Biochemist: What is the target, and where does the binder sit?

Structural biologist: It is a bacterial acyl carrier protein. The site is mostly helical, with some loop, and mixes nonpolar side chains with hydroxyl and acidic groups. All the structures and binding outcomes here come from computation, not measurement.

Biochemist: The target sequence is: MTNRDKYDQVFMDCFAVPRDALNEAFVYQCVPAWDSVGHMGMIAALEDTFGIMMETDDIIEFGSYTIGVDKLKKYGVEL

The starting binder, a nanobody, is: QVQLQESGGGLVQAGGSLRLSCAASGSPRHMHAYGWYRQAPGKQRELLASIIYEWGPTYADSVKDRFTISRDNAKNTVYLQINSLKPEDTAVYYCNSIYNILPDVMSTYWGQGTQVTVSS

In silico complex, binder last:
């Protein structure tokens, strides 16, 4: 699987959405599953998937699918 | 508003151990995560260990064989056990947390820090 495929799979698994929902409009709370608890579960899954440890500000600022692509660059993960 | 208070720092000889505590007070709403950082004089603050509620802890490679993060949910307290201490571990140690300030509105709070000084 590519890094992008792994990233997408985390979102699909955590939020029960199809891949075609994953775009710039997919933002925090746009579906009920992406609440604060779901958010932290998604972060933990990304950390496990890519072997990274995210700083507090990056976790809080991870507001959308597309913002997350940019955030992961800081941790050496190119999507 | 959540408030964090670190304790357990002090002066210790090389090879020694300390247990740092970070106690949360106030009216916390759904504490999601804790992190331990340190900052030595003239250096950038570095993340050492974190724990996300319901998930296991994560550590920086530089400390994962010597440091252990744990928590006591009944006391709203997180700990950092720091073993086999070296002079280069000398720093101010900070905890922070992620919590809900309002339903599904996440925020973060930092403690004031506790000094750890390791003598040779």
């Amino acid at each position: 699987m590519t890094n992008r495929d792994k990233y997408d799979q985390v979102f699909m698994d955590c939020f029960a959405v199809p891949r075609d929902a994953l775009n710039e409009a997919f933002v925090y709370q746009c579906v009920p599953a992406w609440d604060s608890v779901g958010h932290m579960g998604m972060i933990a899954a990304l950390e496990d998937t890519f072997g990274i440890m995210m700083e507090t500000d990056d976790i809080i600022e991870f507001g959308s699918y597309t913002i997350g692509v940019d955030k992961l660059k800081k941790y050496g993960v190119e999507l | 508003q959540v408030q964090l208070q670190e304790s357990g720092g002090g002066l210790v000889q090389a090879g020694g151990s300390l247990r740092l505590s970070c106690a949360a007070s106030g009216s916390p709403r759904h504490m999601h995560a804790y992190g331990w950082y340190r900052q030595a004089p003239g250096k950038q603050r570095e993340l050492l260990a974190s724990i996300i509620y319901e998930w296991g802890p994560t550590y920086a490679d530089s400390v994962k064989d010597r440091f252990t993060i744990s928590r006591d949910n009944a006391k709203n307290t997180v700990y950092l056990q720091i073993n086999s201490l070296k002079p280069e571990d000398t720093a101010v140690y900070y905890c922070n947390s992620i919590y809900n300030i309002l339903p599904d509105v996440m925020s973060t709070y930092w403690g004031q820090g506790t000094q750890v000084t390791v003598s040779s």

Numbering runs sequentially along each chain, without an antibody scheme. The first binder mutant has Ile52Phe in CDR2 and Asn100Ser in CDR3. What happens?

Structural biologist: Ile52 rests against target Met40 and Ala44, and Asn100 hydrogen-bonds to target Ser36. The modelled interaction gets stronger, making this mutant the incumbent, the design that further substitutions build on. Phe52 also reaches target Ile43, Glu47 and Ile59, while Ser100 only grazes Ser36. Broader packing probably outweighs the lost bond, though neither substitution is isolated.

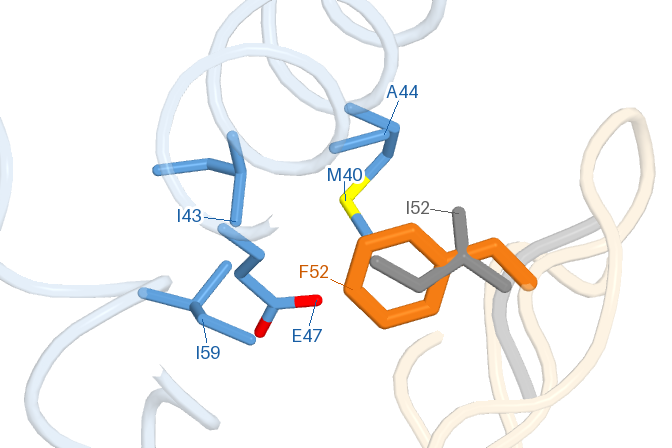
Ile52Phe, with the old side chain gray, the new one orange, and target Met40, Ile43, Ala44, Glu47 and Ile59 blue. Dashes in these pictures mark polar contacts in a single prediction; the text goes by what most predictions agree on, which may be fewer bonds.

Biochemist: What about Glu54Asn with Asn96Lys?

Structural biologist: Glu54 in CDR2 just brushes target Val37, while Asn96 in CDR3 packs against and hydrogen-bonds to target Thr56. The pair is predicted to be severely damaging, and no reliable binding arrangement emerges. A long, charged lysine may not fit the polar niche beside Thr56.

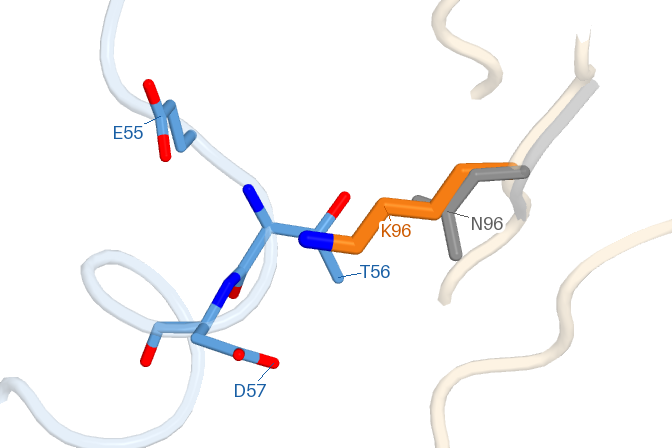
Asn96Lys laid onto the earlier design's pose, near target Glu55, Thr56 and Asp57.

Biochemist: And Trp55Gly, Thr58Ser, Ile98Val and Met106Phe together?

Structural biologist: In CDR2, Trp55 covers target Met40, Gly41 and Ala44, and Thr58 meets target Met53. In CDR3, Ile98 touches target Thr56, Ile59 and Ile60, and Met106 touches target Tyr28, Ser36 and His39. The modelled interaction gets much weaker, with no trustworthy pose. Shrinking three side chains plausibly removes too much nonpolar surface, though Phe106 could also fit badly.

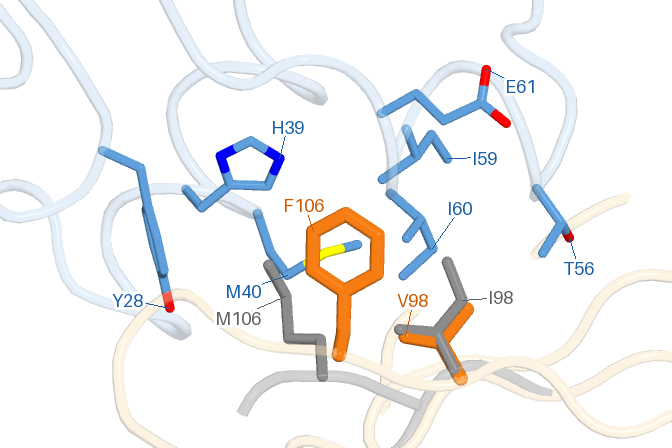
Met106Phe and Ile98Val laid onto the earlier design's pose, near target Tyr28, His39, Met40, Ile59 and Ile60.

Biochemist: How do Ser50Leu and Asn96Phe fare?

Structural biologist: Ser50 in CDR2 scarcely reaches target Met53, and Asn96 bonds to target Thr56. This is predicted to be highly damaging, leaving the binder's placement uncertain. Phenylalanine is bulky and cannot replace the amide's hydrogen bond, so position 96 is again a suspect, although Leu50 may contribute.

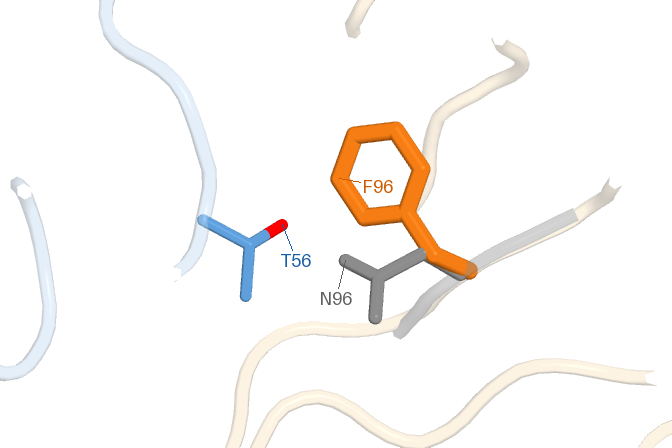
Asn96Phe laid onto the earlier design's pose, beside target Thr56.

Biochemist: What does Phe52Lys do alone?

Structural biologist: Phe52 spans target Met40, Ile43, Ala44, Glu47 and Ile59. With lysine, the modelled interaction gets weaker. Lys52 forms a salt bridge with Glu47 but packs only against Met40, suggesting that the charge pair cannot repay the lost hydrophobic coverage.

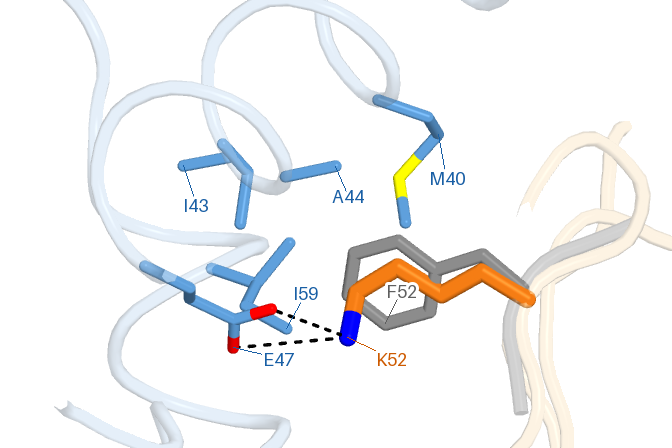
Phe52Lys among target Met40, Ile43, Ala44, Glu47 and Ile59.

Biochemist: And Ser50His alone?

Structural biologist: Ser50 has only its faint contact with target Met53. The substitution is predicted to be advantageous and joins the incumbent. His50 leans on Met53 and hydrogen-bonds to target Glu47. Its longer, polar side chain apparently bridges a gap that serine cannot, engaging the acid while position 52 stays nonpolar.

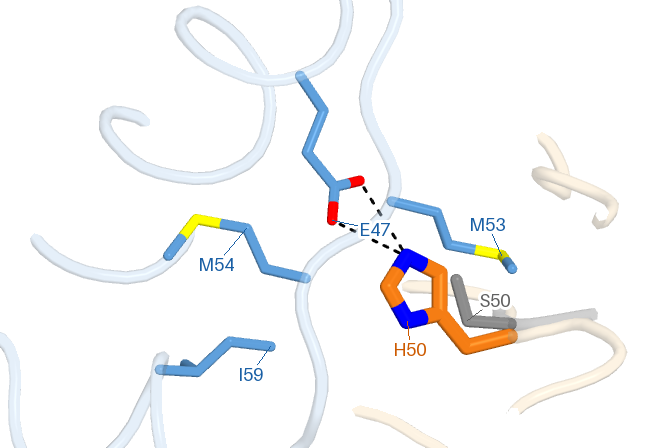
Ser50His beside target Glu47, Met53, Met54 and Ile59.

Biochemist: What about His30Ser, Phe52Leu, Ser100Leu and Asp104Thr?

Structural biologist: His30 in CDR1 touches target Val37, Phe52 covers the patch around target Met40, and Ser100 grazes target Ser36. Asp104 in CDR3 bonds to target Tyr28 and Ser36 and touches Gln29, but lies near target Asp35. The modelled interaction gets stronger, and all four substitutions enter the incumbent.

Ser30 has no lasting contact, Leu52 keeps the patch except Glu47, and Leu100 still grazes Ser36. Thr104 retains Gln29 and its backbone bond to Tyr28, while binder Ala33 and Tyr53 gain packing on Met40. Relieving repulsion from Asp35 may help, but the credit cannot be divided.

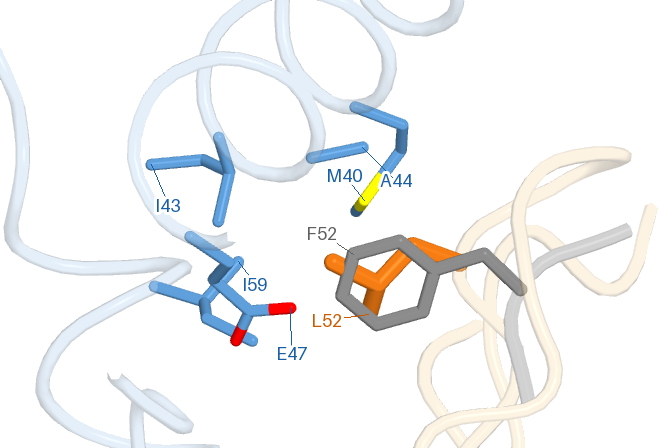
Phe52Leu among target Met40, Ile43, Ala44, Glu47 and Ile59.

Biochemist: How does Tyr53Asp compare?

Structural biologist: Tyr53 in CDR2 lies over target Val37 and Met40. Here the modelled interaction gets weaker. Asp53 keeps only Met40, and binder His32 also loses Val37. A short carboxylate is probably a poor cover for these nonpolar groups.

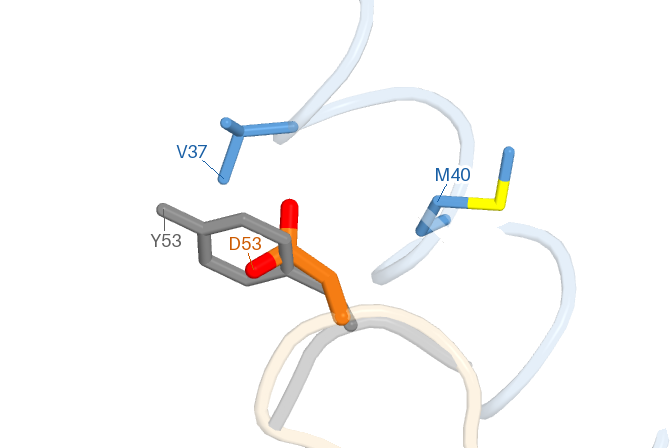
Tyr53Asp beside target Val37 and Met40.

Biochemist: And Leu52Tyr with Met106Tyr?

Structural biologist: Leu52 contacts target Met40, Ile43, Ala44 and Ile59; Met106 contacts target Tyr28, Ser36 and His39. Together the substitutions are predicted to be very damaging. Tyr52 keeps its patch and bonds to target Glu47, but Tyr106 abandons methionine's partners for target Ile60. The rigid ring may not fit where flexible methionine does, though Tyr52 is not cleared.

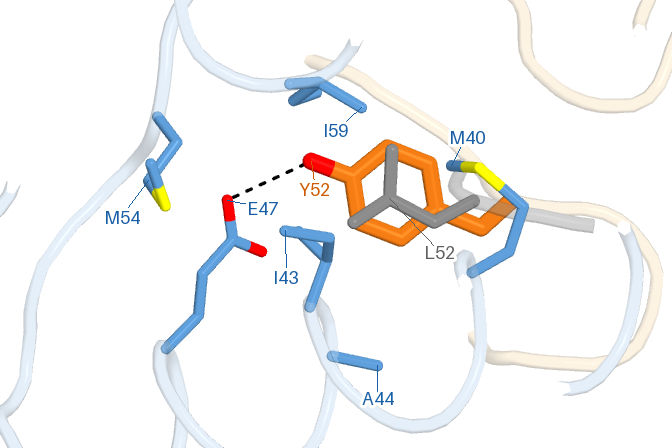
Leu52Tyr among target Met40, Ile43, Ala44, Glu47, Met54 and Ile59.

Biochemist: What does Ile98Tyr do?

Structural biologist: Ile98 now nestles against target Met40, Ile59 and Ile60. The modelled interaction gets far weaker. Tyr98 keeps those partners and adds target Thr56, but binder His32 loses target Val37, Ala33 loses Met40, and Thr104 loses its bond to target Tyr28. The larger ring seems to displace other parts of the interface.

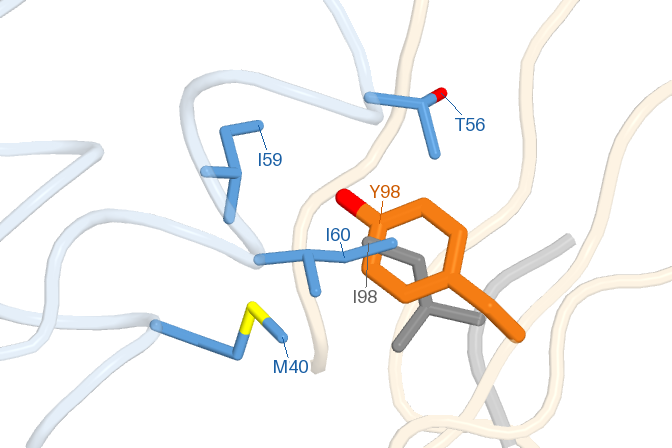
Ile98Tyr beside target Met40, Thr56, Ile59 and Ile60.

Biochemist: How about Tyr59Leu, Leu100Phe, Thr104Val and Thr108Tyr?

Structural biologist: Tyr59 in CDR2 skims target Met53, Leu100 skims target Ser36, and Thr104 meets target Tyr28 and Gln29. Thr108 in CDR3 bonds to target Thr56 and touches Ile60. The set is predicted to be strongly damaging. Phe100 gains packing on target Ser36 and Met40, and Tyr108 bonds to target Asp57, but both threonines' original hydrogen bonds disappear. Those may matter more than the added bulk.

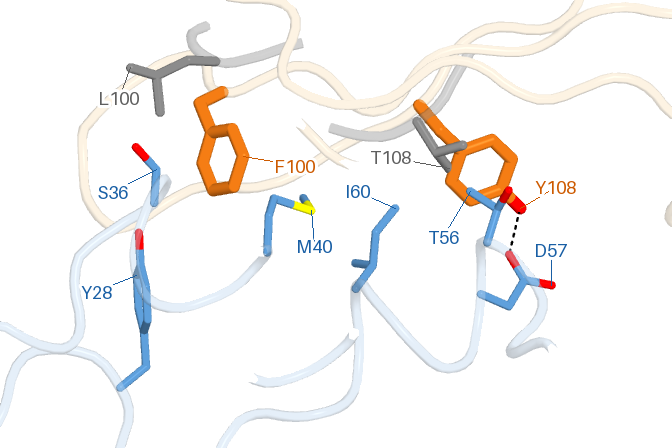
Thr108Tyr and Leu100Phe with target Tyr28, Ser36, Met40, Thr56, Asp57 and Ile60.

Biochemist: And Leu52Arg with Leu100Tyr?

Structural biologist: Leu52 occupies the patch around target Met40 and Ile43, while Leu100 hardly meets target Ser36. The modelled interaction gets much weaker, and no dependable pose results. As with lysine, charge at 52 probably suits this patch poorly, though Tyr100 may share the blame.

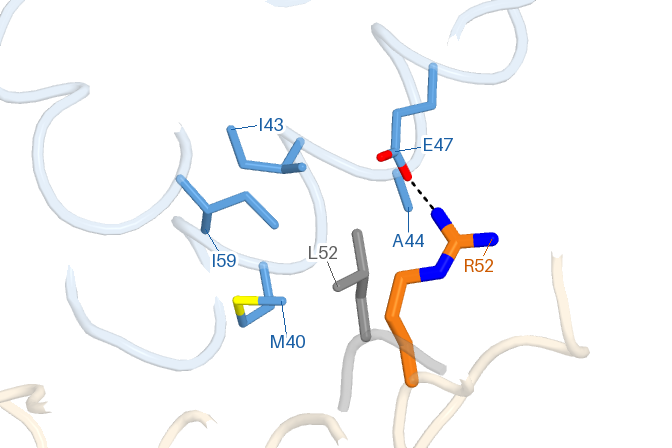
Leu52Arg among target Met40, Ile43, Ala44, Glu47 and Ile59.

Biochemist: What of Leu52Pro with Asn96Val?

Structural biologist: Leu52 covers that same patch, and Asn96 bonds to target Thr56. The combination is predicted to be severely damaging, with no convincing complex to inspect. Proline may distort CDR2, and valine's side chain cannot hydrogen-bond; either could be responsible.

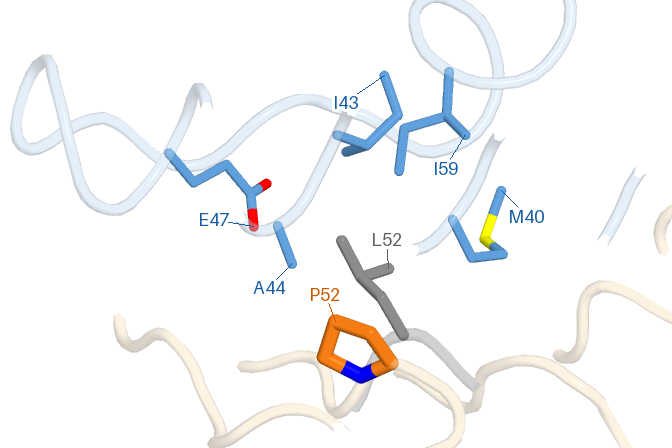
Leu52Pro among target Met40, Ile43, Ala44, Glu47 and Ile59.

Biochemist: What if Ile98Tyr comes with Leu100Met?

Structural biologist: Ile98 touches target Met40, Ile59 and Ile60, and Leu100 brushes target Ser36. Again the modelled interaction gets far weaker. Met100 spreads over target Tyr28, Ser36, His39 and Met40, yet binder His32, Ala33 and Asn96 lose packing. The new contacts apparently cannot offset an oversized residue at 98.

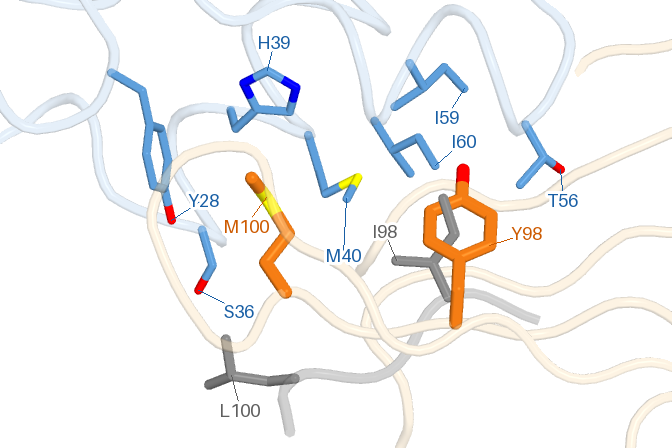
Ile98Tyr and Leu100Met with target Tyr28, Ser36, His39, Met40, Thr56, Ile59 and Ile60.

Biochemist: How do His32Gly, His50Ser, Thr58Asn and Thr108Glu fare?

Structural biologist: His32 in CDR1 bonds to target Ser36 and touches Val37 and Met40. His50 bonds to target Glu47, Thr58 meets target Met53, and Thr108 bonds to target Thr56. These substitutions are predicted to be highly damaging. Those bonds vanish, although Asn58 finds the backbone of target Ile52. Glu108 also sits near target Asp57, so repulsion probably compounds the losses.

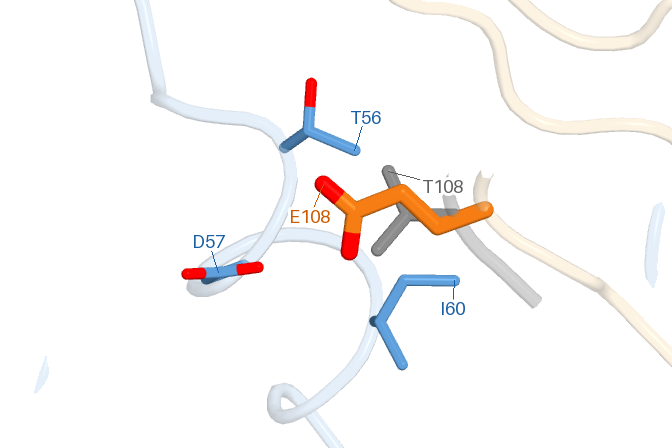
Thr108Glu beside target Thr56, Asp57 and Ile60.

Biochemist: And Leu52His, Tyr53Glu, Trp55Phe and Thr58Gly, all in CDR2?

Structural biologist: Leu52, Tyr53 and Trp55 cover the target helix from Val37 to Ala44, and Thr58 touches target Met53. The modelled interaction gets much weaker. His52 bonds to target Glu47 but packs only against Met40, Glu53 disengages, Phe55 keeps just target Gly41 and Ala44, and Gly58 scarcely reaches Met53. The combined loss of nonpolar coverage is the likely cause.

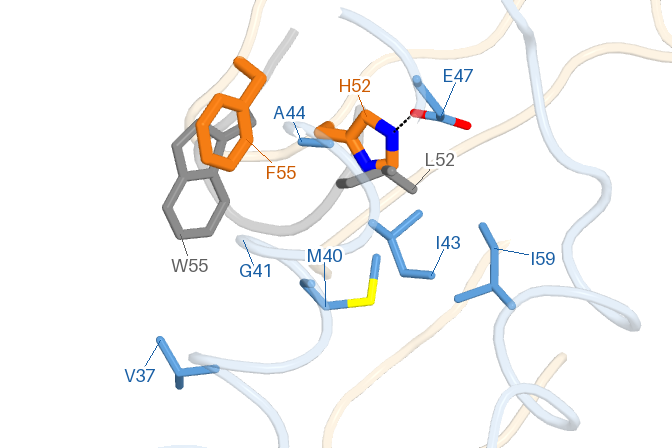
Leu52His and Trp55Phe with target Val37, Met40, Gly41, Ile43, Ala44, Glu47 and Ile59.

Biochemist: What about Tyr53Glu with Tyr59His?

Structural biologist: Tyr53 rests on target Val37 and Met40, and Tyr59 grazes target Met53. The pair is predicted to be very damaging. Both replacements keep those contacts, so local packing does not explain it. Binder His32 and Ala33 lose packing and Thr104 loses its bond to target Tyr28, perhaps reflecting a wider shift.

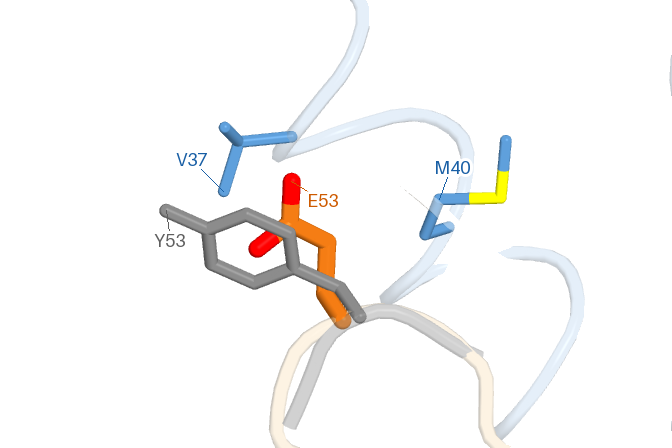
Tyr53Glu beside target Val37 and Met40.

Biochemist: And Pro28Ile, His50Ser, Tyr53Ser and Ile98Val?

Structural biologist: Pro28 in CDR1 has no persistent target contact. His50 holds target Glu47 and Met53, Tyr53 covers target Val37 and Met40, and Ile98 meets target Met40, Ile59 and Ile60. The modelled interaction gets far weaker. Ile28 remains unengaged, Ser50 loses Glu47, Ser53 loses Val37, and Val98 trades Ile59 for target Thr56. The smaller side chains probably leave the interface underfilled.

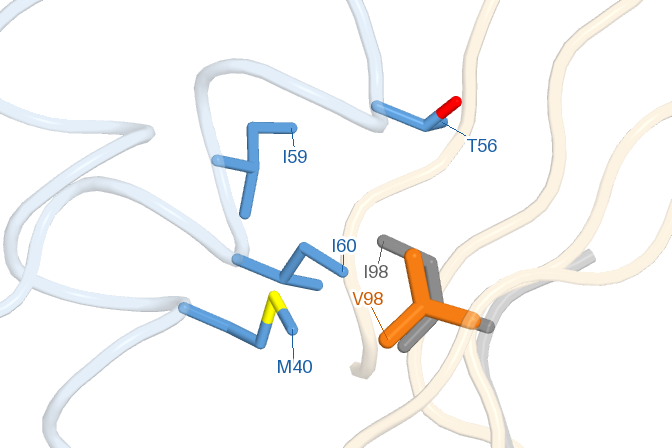
Ile98Val beside target Met40, Thr56, Ile59 and Ile60.

Biochemist: Which design is best overall?

Structural biologist: The incumbent carrying His30Ser, Ser50His, Ile52Leu, Asn100Leu and Asp104Thr. Its modelled interaction is far stronger than the starting design's, and its interface is confidently predicted. Its sequence is: QVQLQESGGGLVQAGGSLRLSCAASGSPRSMHAYGWYRQAPGKQRELLAHILYEWGPTYADSVKDRFTISRDNAKNTVYLQINSLKPEDTAVYYCNSIYLILPTVMSTYWGQGTQVTVSS

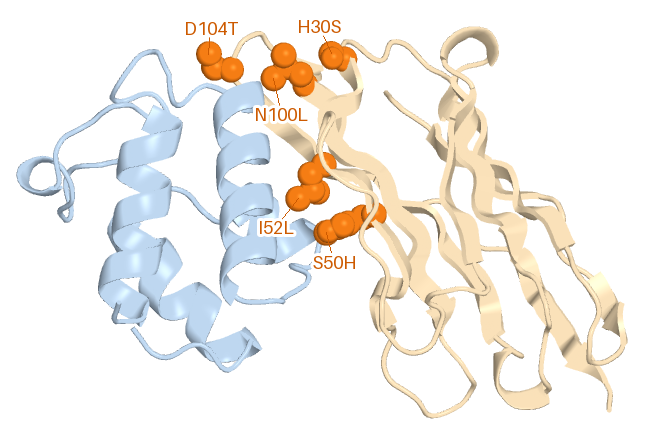
The whole final complex, target pale blue and binder pale orange, with side chains that differ from the start as orange spheres.

Biochemist: So what does this target want from a binder?

Structural biologist: The predictions favor fitted hydrophobic coverage around target Met40. On the binder, that means leucine or phenylalanine at 52, Tyr53 and Trp55 along the helix, Ile98 against target Ile59 and Ile60, and flexible Met106 beside target Tyr28 and His39.

Around that core, they favor hydrogen bonds from His32 to target Ser36, His50 to target Glu47, Asn96 and Thr108 to target Thr56, and the backbone of a neutral residue 104 to target Tyr28. Binder framework residues Tyr37, Leu47 and Trp110 add support along target Met53 to Thr56. The evidence is cleanest at binder positions 50, 52, 53 and 98, where substitutions appear alone.

They argue against positive charge at 52, acids at 53 and tyrosine's bulk at 98, and more tentatively against replacing Asn96 or placing acids near target Asp35 and Asp57. A new contact is generally not favored when it costs existing packing or hydrogen bonds across the interface.